Mutating a nanobody against a bacterial DUF1476 protein

The target is a bacterial DUF1476 domain-containing protein: MSLDEFREREKAFEAKYLHDEELVFKIKIKQNRLFAAWAADLLGYKHKKAEDYINKIILIDLQQNKGETVLQTIILHLKEAKVQISEHRIHKEFERFYDLAHKAIMEKEEV

The starting nanobody is: EVQLVESGGGTVQPGGSLRLSCEVSGTGFRILFIGWDRQAPGKQRELVATIIGDDRILYADSVKGRFAISRDKDKNTVYLEMNNLKPEDTAVYYCDVPTFNLISRRASRSWGQGTQVTVSS

Modelled complex:
């Protein structure tokens, strides 16, 4: 699935569920928590330091600042730490964590 | 409709303490998270402490270990205990309460009017 096809699927899902912004919020938080944990591992953070990193990322997610996103923040951190990973791969991982978060949240709403 | 009543701001010396409170009232909504933002002159508003979900508490690094957020669910009130205050904590502090409307199923975000905290030597 291409990045454009993924974004179109995501847009269609959000349009279909537009009336339930609590689900959108929960999925976004879960996605960003998973993404931050993945990034923390690549940065070599363990235990308390990894938890502190994840919590800082979630705080950024909750903050409404112009020009700041979790994705941009994590790309910058990985680049500054010279982690051997392309920006394209980072974007693909972010999308994968959306799918994982979506599945986890929707399975809790089943039955 | 959500109503917010803030109190507790003031002027203190460095090392002093203050307790902010925010009473949240109204019906027909569920709170997504509740916390405290601050905005110093010429700076962007920043979220310094928050409770998300039932029990996850997050702090900005600049206040960790000095500030404590808590919530009294029976009174629907959130508190910010601010200890060992520093000049850089000087800001207007806002109660920050994003909610989910149970009928429309849409989110909205409410801030109080803010309360001034001044730490001067």
């Amino acid at each position: 699935m291409s990045l454009d096809e993924f974004r179109e699927r995501e847009k269609a899902f959000e349009a279909k569920y537009l009336h339930d912004e609590e689900l959108v919020f929960k999925i976004k938080i879960k996605q960003n928590r998973l993404f931050a944990a993945w990034a923390a591992d690549l940065l070599g953070y363990k235990h308390k330091k990894a938890e502190d990193y994840i919590n800082k990322i979630i705080l950024i997610d909750l903050q409404q600042n112009k020009g700041e996103t979790v994705l941009q923040t994590i790309i910058l951190h990985l680049k500054e730490a010279k982690v051997q990973i392309s920006e394209h791969r980072i974007h693909k991982e972010f999308e994968r964590f959306y799918d994982l978060a979506h599945k986890a949240i929707m399975e809790k709403e089943e039955v | 409709e959500v109503q917010l009543v803030e109190s507790g701001g003031g002027t203190v010396q460095p090392g002093g303490s203050l307790r902010l409170s925010c009473e949240v009232s109204g019906t027909g909504f569920r709170i997504l998270f509740i916390g405290w933002d601050r905005q110093a002159p010429g700076k962007q508003r920043e979220l310094v402490a928050t409770i998300i979900g039932d029990d996850r508490i997050l702090y900005a690094d600049s206040v960790k270990g000095r500030f404590a957020i808590s919530r009294d669910k029976d009174k629907n009130t959130v508190y910010l205990e601010m200890n060992n205050l520093k000049p850089e904590d000087t800001a207007v502090y806002y109660c920050d309460v994003p909610t989910f409307n149970l009928i429309s199923r849409r989110a909205s975000r409410s801030w109080g009017q803010g309360t001034q905290v001044t730490v001067s030597s």

All structures here are computed, so read every effect on binding as a prediction rather than a measurement.

Q: The binder takes S to Q at position 104 and R to N at position 106. S104 has no stable contact, while R106 lies against target E21 and forms a salt bridge with it. Does the variant gain or lose affinity?

A: It loses much of its predicted affinity, so the starting design remains our reference, the best so far. The variant has no reliable modeled pose. Losing the salt bridge may matter, but either mutation could be responsible.

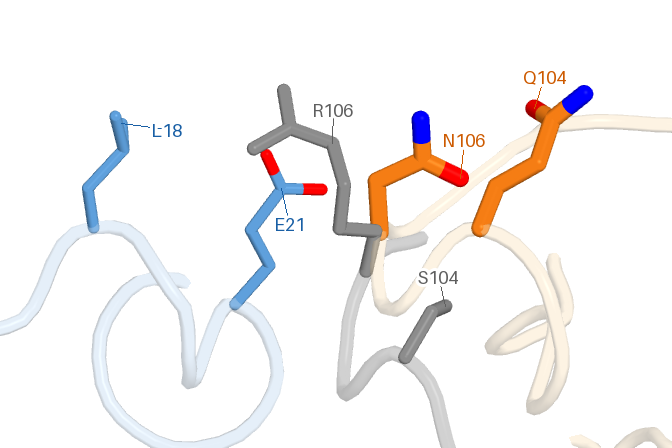
R106N and S104Q overlaid on the earlier pose near target L18 and E21, with old side chains gray, new ones orange and target residues blue. In every panel, a dashed line is a polar contact in that particular model; the description keeps to bonds found in a majority of the models.

Q: Do Y to L at position 59 and R to M at position 109 improve affinity? Binder Y59 grazes target L59, while R109 hydrogen-bonds to the backbone of target L62 and rests on target Q64.

A: No, predicted affinity drops sharply, and the pose is uncertain. Methionine cannot replace arginine's side-chain hydrogen bond, which may contribute.

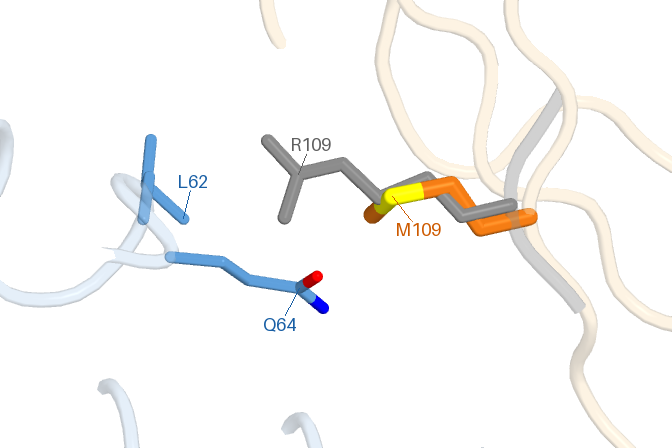
R109M overlaid on the earlier pose, with target L62 and Q64.

Q: Binder R30 forms a salt bridge with target E22, and S104 has no regular partner. What do R to K at position 30 and S to Q at position 104 do to binding?

A: They greatly weaken predicted binding, again leaving no dependable pose. Lysine keeps the charge, so suspicion falls on Q104, now present in two losses, though contacts offer no explanation.

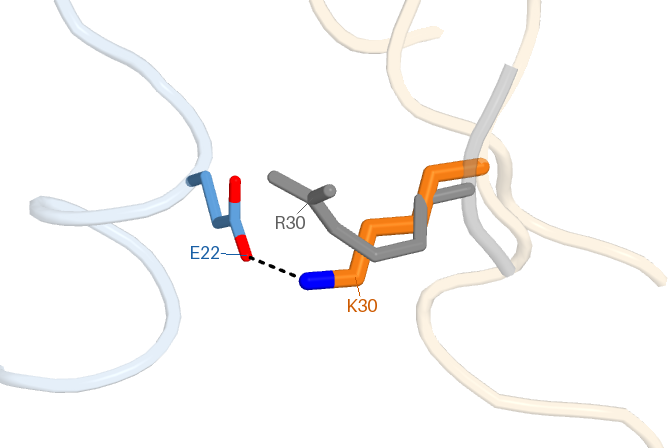
R30K beside target E22.

Q: Is affinity gained or lost with D to R at position 54 and A to V at position 107? D54 makes no lasting contact, and the backbone of A107 hydrogen-bonds to target E21.

A: Predicted affinity rises, and this becomes the reference. V107 keeps the bond and packs against target E21, which binder F100 stops touching. R54 brushes target E110. Added packing or a more suitable charge near that glutamate could explain the gain.

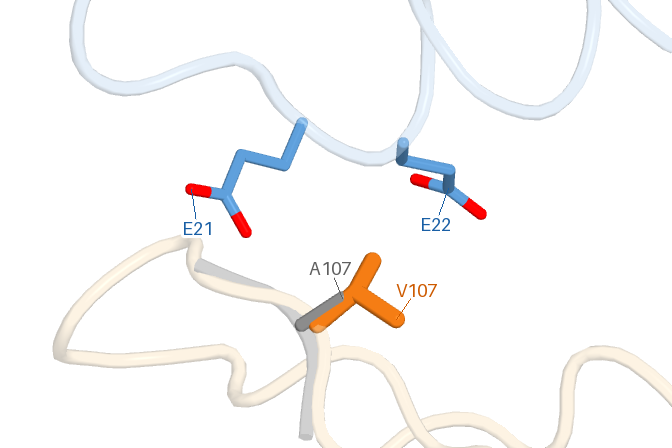
A107V with target E21 and E22.

Q: Binder R56 sits near another positive charge, target R33. Does R to W at position 56 improve affinity?

A: Yes, computed affinity improves, and W56 joins the reference. It packs against target I29, R33 and I58 and hydrogen-bonds to target N55. Tryptophan probably helps by covering this partly hydrophobic patch while removing the repulsion.

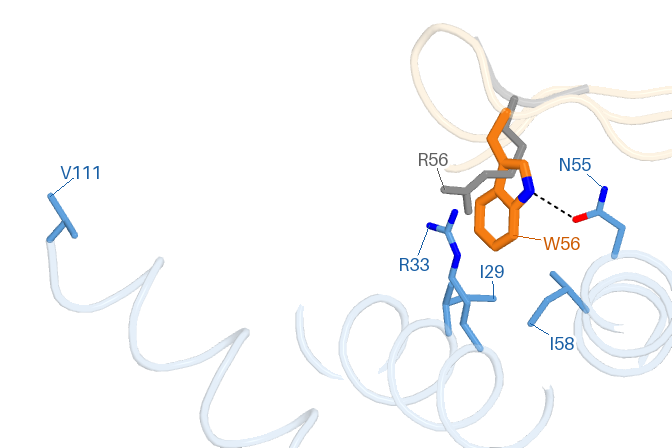
R56W among target I29, R33, N55, I58 and V111.

Q: What does W to I at position 56 do to binding, given the ring's contacts with target I29, R33, N55 and I58?

A: It weakens predicted binding severely. I56 only skims target R33. Hydrophobicity alone seems insufficient, since isoleucine lacks the ring's reach and hydrogen-bond donor.

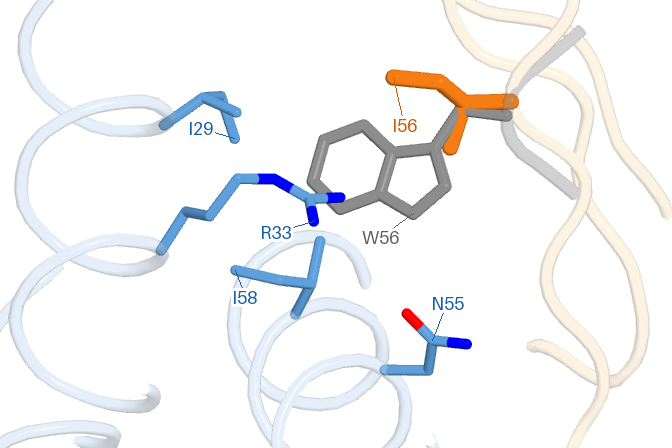
W56I with target I29, R33, N55 and I58.

Q: Binder L32 touches target E22 and F25, and binder I52 touches target L62. Do L to Y at position 32 and I to P at position 52 raise or lower affinity?

A: They lower predicted affinity steeply, and no convincing pose emerges. Tyrosine may crowd its site, or proline may distort the CDR2 loop.

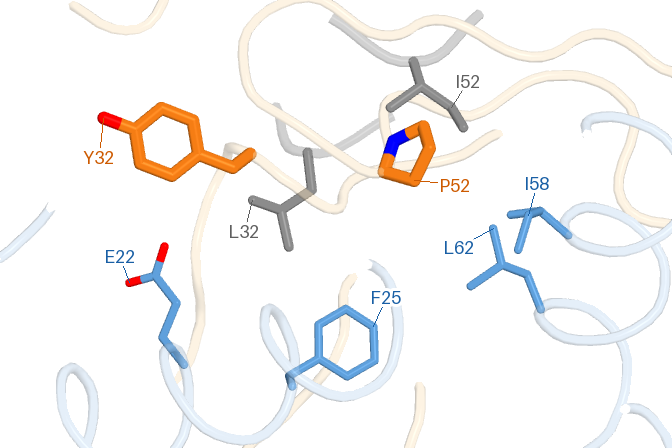
L32Y and I52P near target E22, F25, I58 and L62.

Q: Does affinity improve with F to L at position 100 and R to H at position 105? F100 rests on target E22. R105 has a salt bridge to target D20 and a backbone-to-backbone hydrogen bond with target E21.

A: No, modeled affinity falls a long way. L100 still touches target E22, but H105 holds no stable contact, making position 105 the likelier cause.

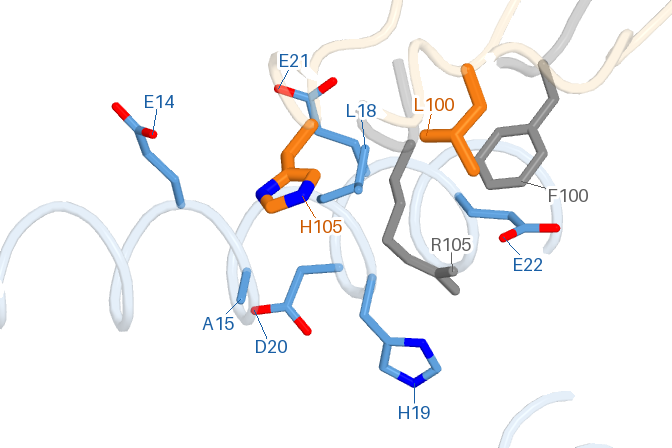
R105H and F100L, with target residues including D20, E21 and E22.

Q: Binder F33 contacts target F25 and L62, and binder L58 contacts target N55, I58 and L59. How do F to L at position 33 and L to V at position 58 affect binding?

A: They strengthen predicted binding, and both enter the reference. L33 keeps its partners and adds target I29, while V58 gives up target I58. Binder P98 and V107 now reach target F25, so the smaller side chains may let the surfaces settle closer.

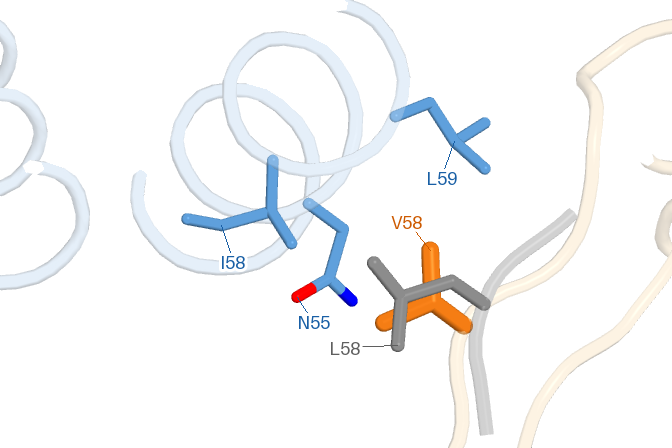
L58V with target N55, I58 and L59.

Q: R106 packs against target E21 and pairs with its charge. Does the binder gain or lose affinity with R to G at position 106?

A: It loses predicted affinity. G106 has no lasting contact, binder V107 lets go of target E21, and binder R45 loses its backbone hydrogen bond to target Q63, although binder L47 gains packing there. Glycine probably loosens the CDR3 loop as well as removing the charge.

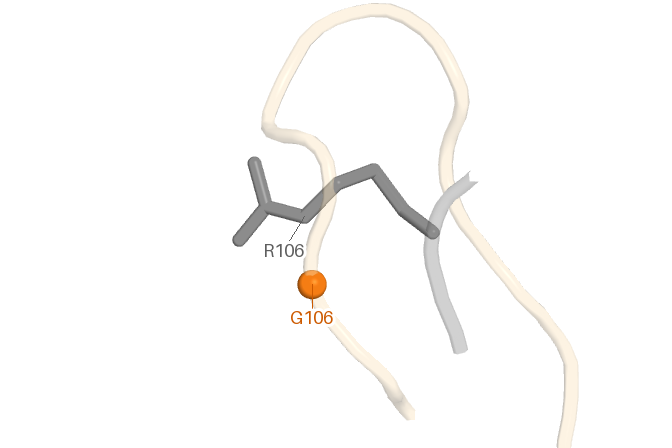
R106G, with the earlier binder overlaid on the new pose.

Q: Binder I52 leans on target L62. Does I to L at position 52 improve affinity?

A: No, predicted affinity drops heavily. L52 still touches target L62, but binder L33 loses target I29, and binder R45 and L47 lose their backbone hydrogen bonds to target Q63. Different branching may be enough to shift the fit.

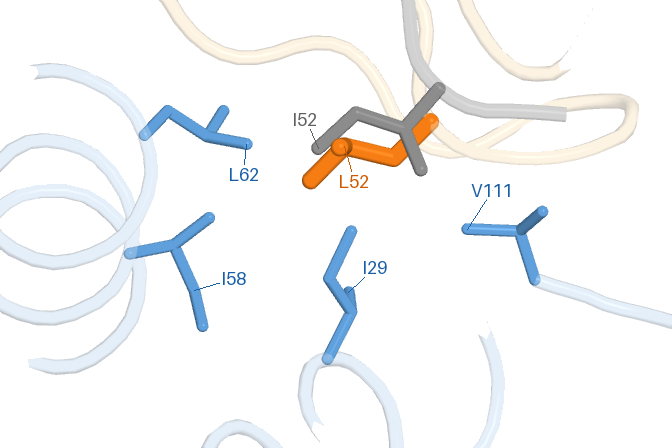
I52L among target I29, I58, L62 and V111.

Q: What do Y to L at position 59 and V to Y at position 107 do to binding? Y59 brushes target L59, while V107 packs against target E21 and F25 and hydrogen-bonds to the former through its backbone.

A: Predicted binding is far weaker. Position 59 keeps its light touch, but Y107 stops packing against target E21. Neighboring contacts with target E22, I29 and Q63 also go, perhaps because the bulky ring displaces the binder.

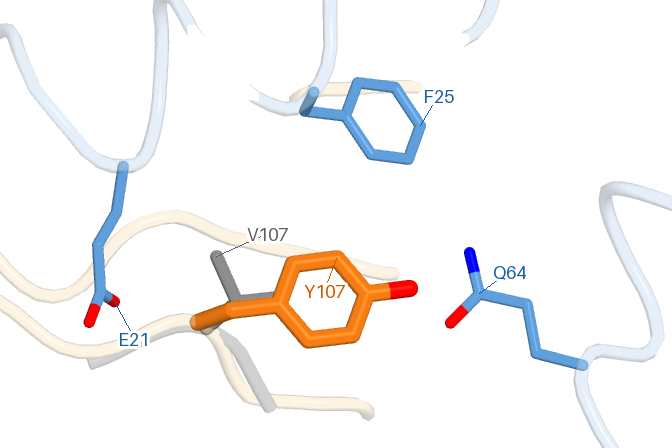
V107Y near target E21, F25 and Q64, with the earlier binder overlaid on the new pose.

Q: P98 touches target F25, and R106 has packing and a salt bridge with target E21. Is affinity gained or lost with P to F at position 98 and R to K at position 106?

A: The prediction is a gain, and the reference takes both. Each keeps its contacts. Binder I52 takes over target I29 from L33, R54 packs against target E110, and R30 loses packing with target E22. Aromatic contact with target F25 plausibly helps, though neither mutation is tested alone.

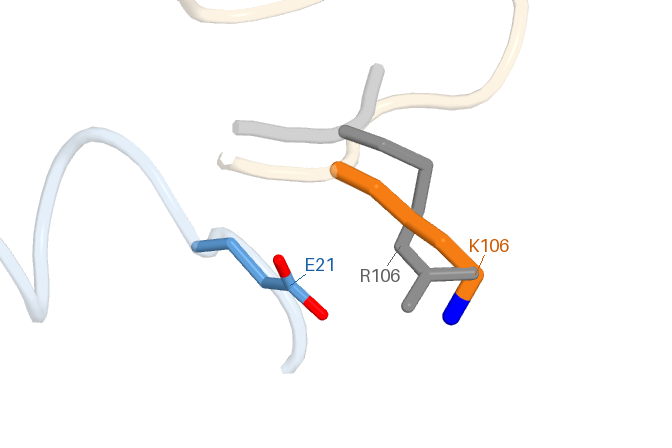
R106K beside target E21.

Q: Do W to Q at position 56 and I to Q at position 57 improve affinity? W56 covers target I29, R33, I58 and V111 and hydrogen-bonds to target N55, which binder I57 grazes.

A: No, expected affinity plunges. Q56 only brushes target R33 and I58, Q57 has no stable partner, and R54 loses its packing with target E110. Glutamine seems unable to replace the ring's broad surface.

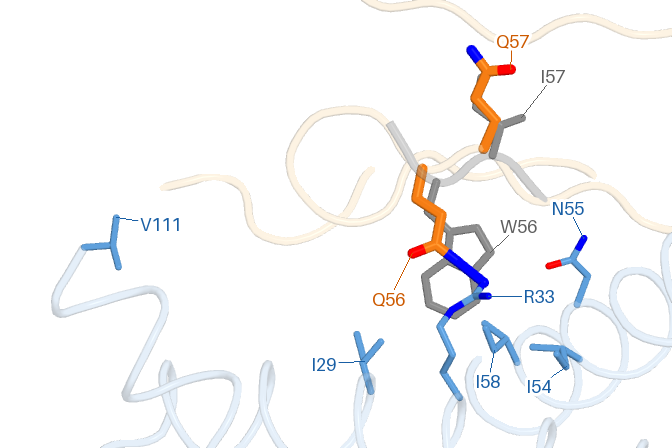
W56Q and I57Q, with target residues including I29, R33, N55 and I58.

Q: Binder L33 touches target F25 and L62, and F100 touches target E22. What do L to V at position 33 and F to T at position 100 do to binding?

A: Predicted binding holds about steady, so the reference stays. Both positions keep their partners, and T100 adds a hydrogen bond to target E22. Binder R30 and F98 gain packing while R54 loses it, and the changes may cancel out.

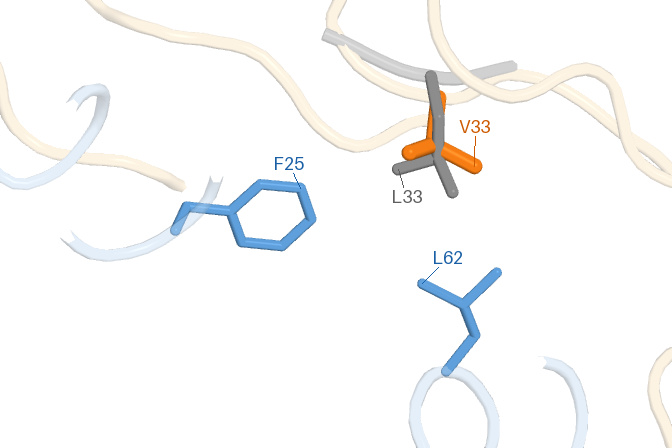
L33V with target F25 and L62.

Q: Does affinity rise or fall with W to R at position 56 and V to L at position 107? W56 covers the patch around target R33, and V107 contacts target E21 and F25.

A: Predicted affinity falls sharply. R56 puts its charge beside target R33, and L107 keeps target E21 but loses F25. Binder I52, R54 and K106 also lose packing. Repulsion and a poorer fit could both contribute.

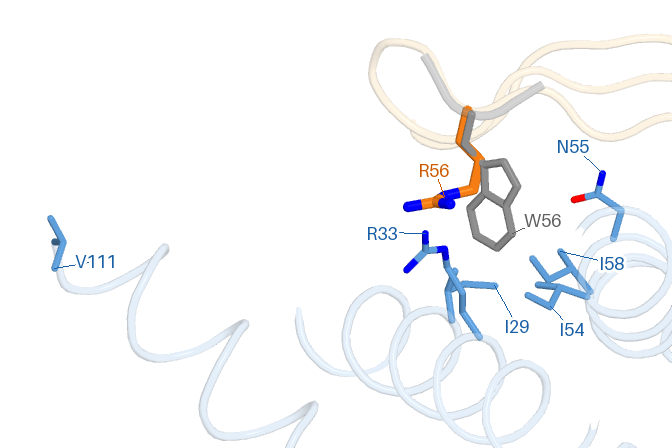
W56R near target I29, R33, I54, N55, I58 and V111.

Q: R30 forms a salt bridge with target E22, and F100 rests on the same residue. Do R to K at position 30 and F to H at position 100 improve affinity?

A: No, predicted affinity is about level, and the reference stands. K30 keeps the bridge but approaches the positive target K26, possibly offsetting the new hydrogen bonds from H100 to target D20 and E22. Tolerance of K30 here adds to the suspicion of Q104 in the third round.

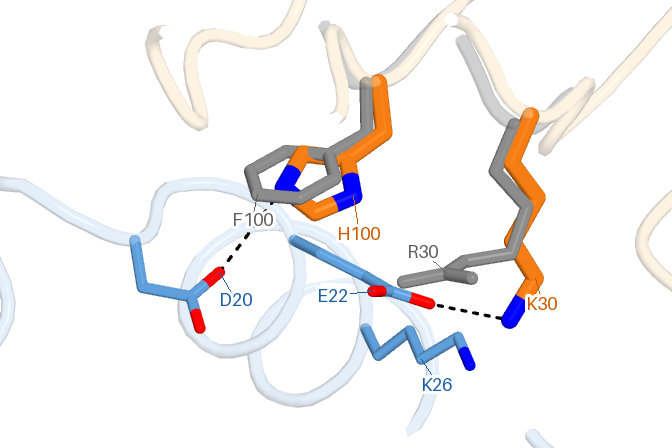
F100H and R30K with target D20, E22 and K26.

Q: What does W to R at position 56 do on its own? The tryptophan contacts target I29, R33, N55, I58 and V111.

A: It greatly weakens predicted binding. R56 packs only against the like-charged target R33, and R54 loses its packing with target E110. Lost coverage and repulsion are the likely causes.

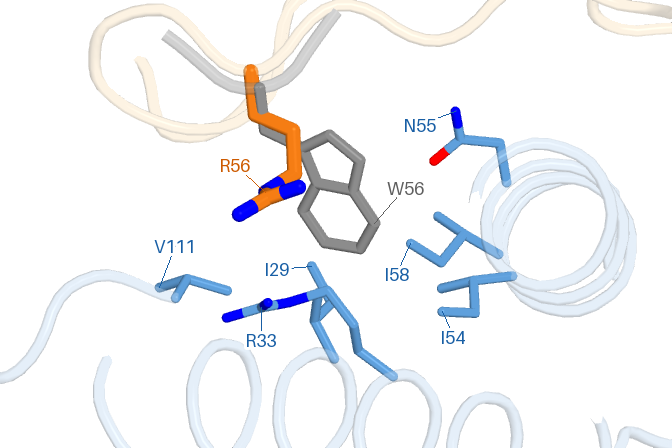
W56R with target residues including I29, R33, N55 and I58.

The best design comes from round thirteen and is predicted to bind far better than the start. Its new residues are L33, R54, W56, V58, F98, K106 and V107: EVQLVESGGGTVQPGGSLRLSCEVSGTGFRILLIGWDRQAPGKQRELVATIIGRDWIVYADSVKGRFAISRDKDKNTVYLEMNNLKPEDTAVYYCDVFTFNLISRKVSRSWGQGTQVTVSS

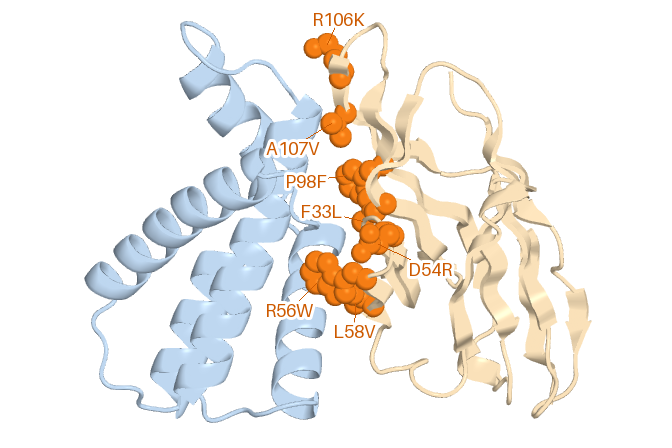
The final complex, with the target pale blue, the binder pale orange and mutated side chains as orange spheres.

The clearest preference in the predictions is tryptophan at binder position 56, spanning target I29, R33, I58 and V111 and hydrogen-bonding to target N55. Around target F25, I29, L59 and L62, they favor closely fitted hydrophobic side chains: binder L32, L33, L47, I52, V58, F98 and V107.

The target's acidic D20 to E22 stretch appears to suit positive residues at binder positions 30, 105 and 106, while position 100 accepts some polar replacements. Binder R109, bonded to the backbone of target L62, also looks worth keeping. The predictions disfavor isoleucine or arginine at 56, leucine at 52 and glycine at 106. Glutamine at 56 or 104 and side chains larger than valine at 107 look risky too, though they appear only alongside other mutations.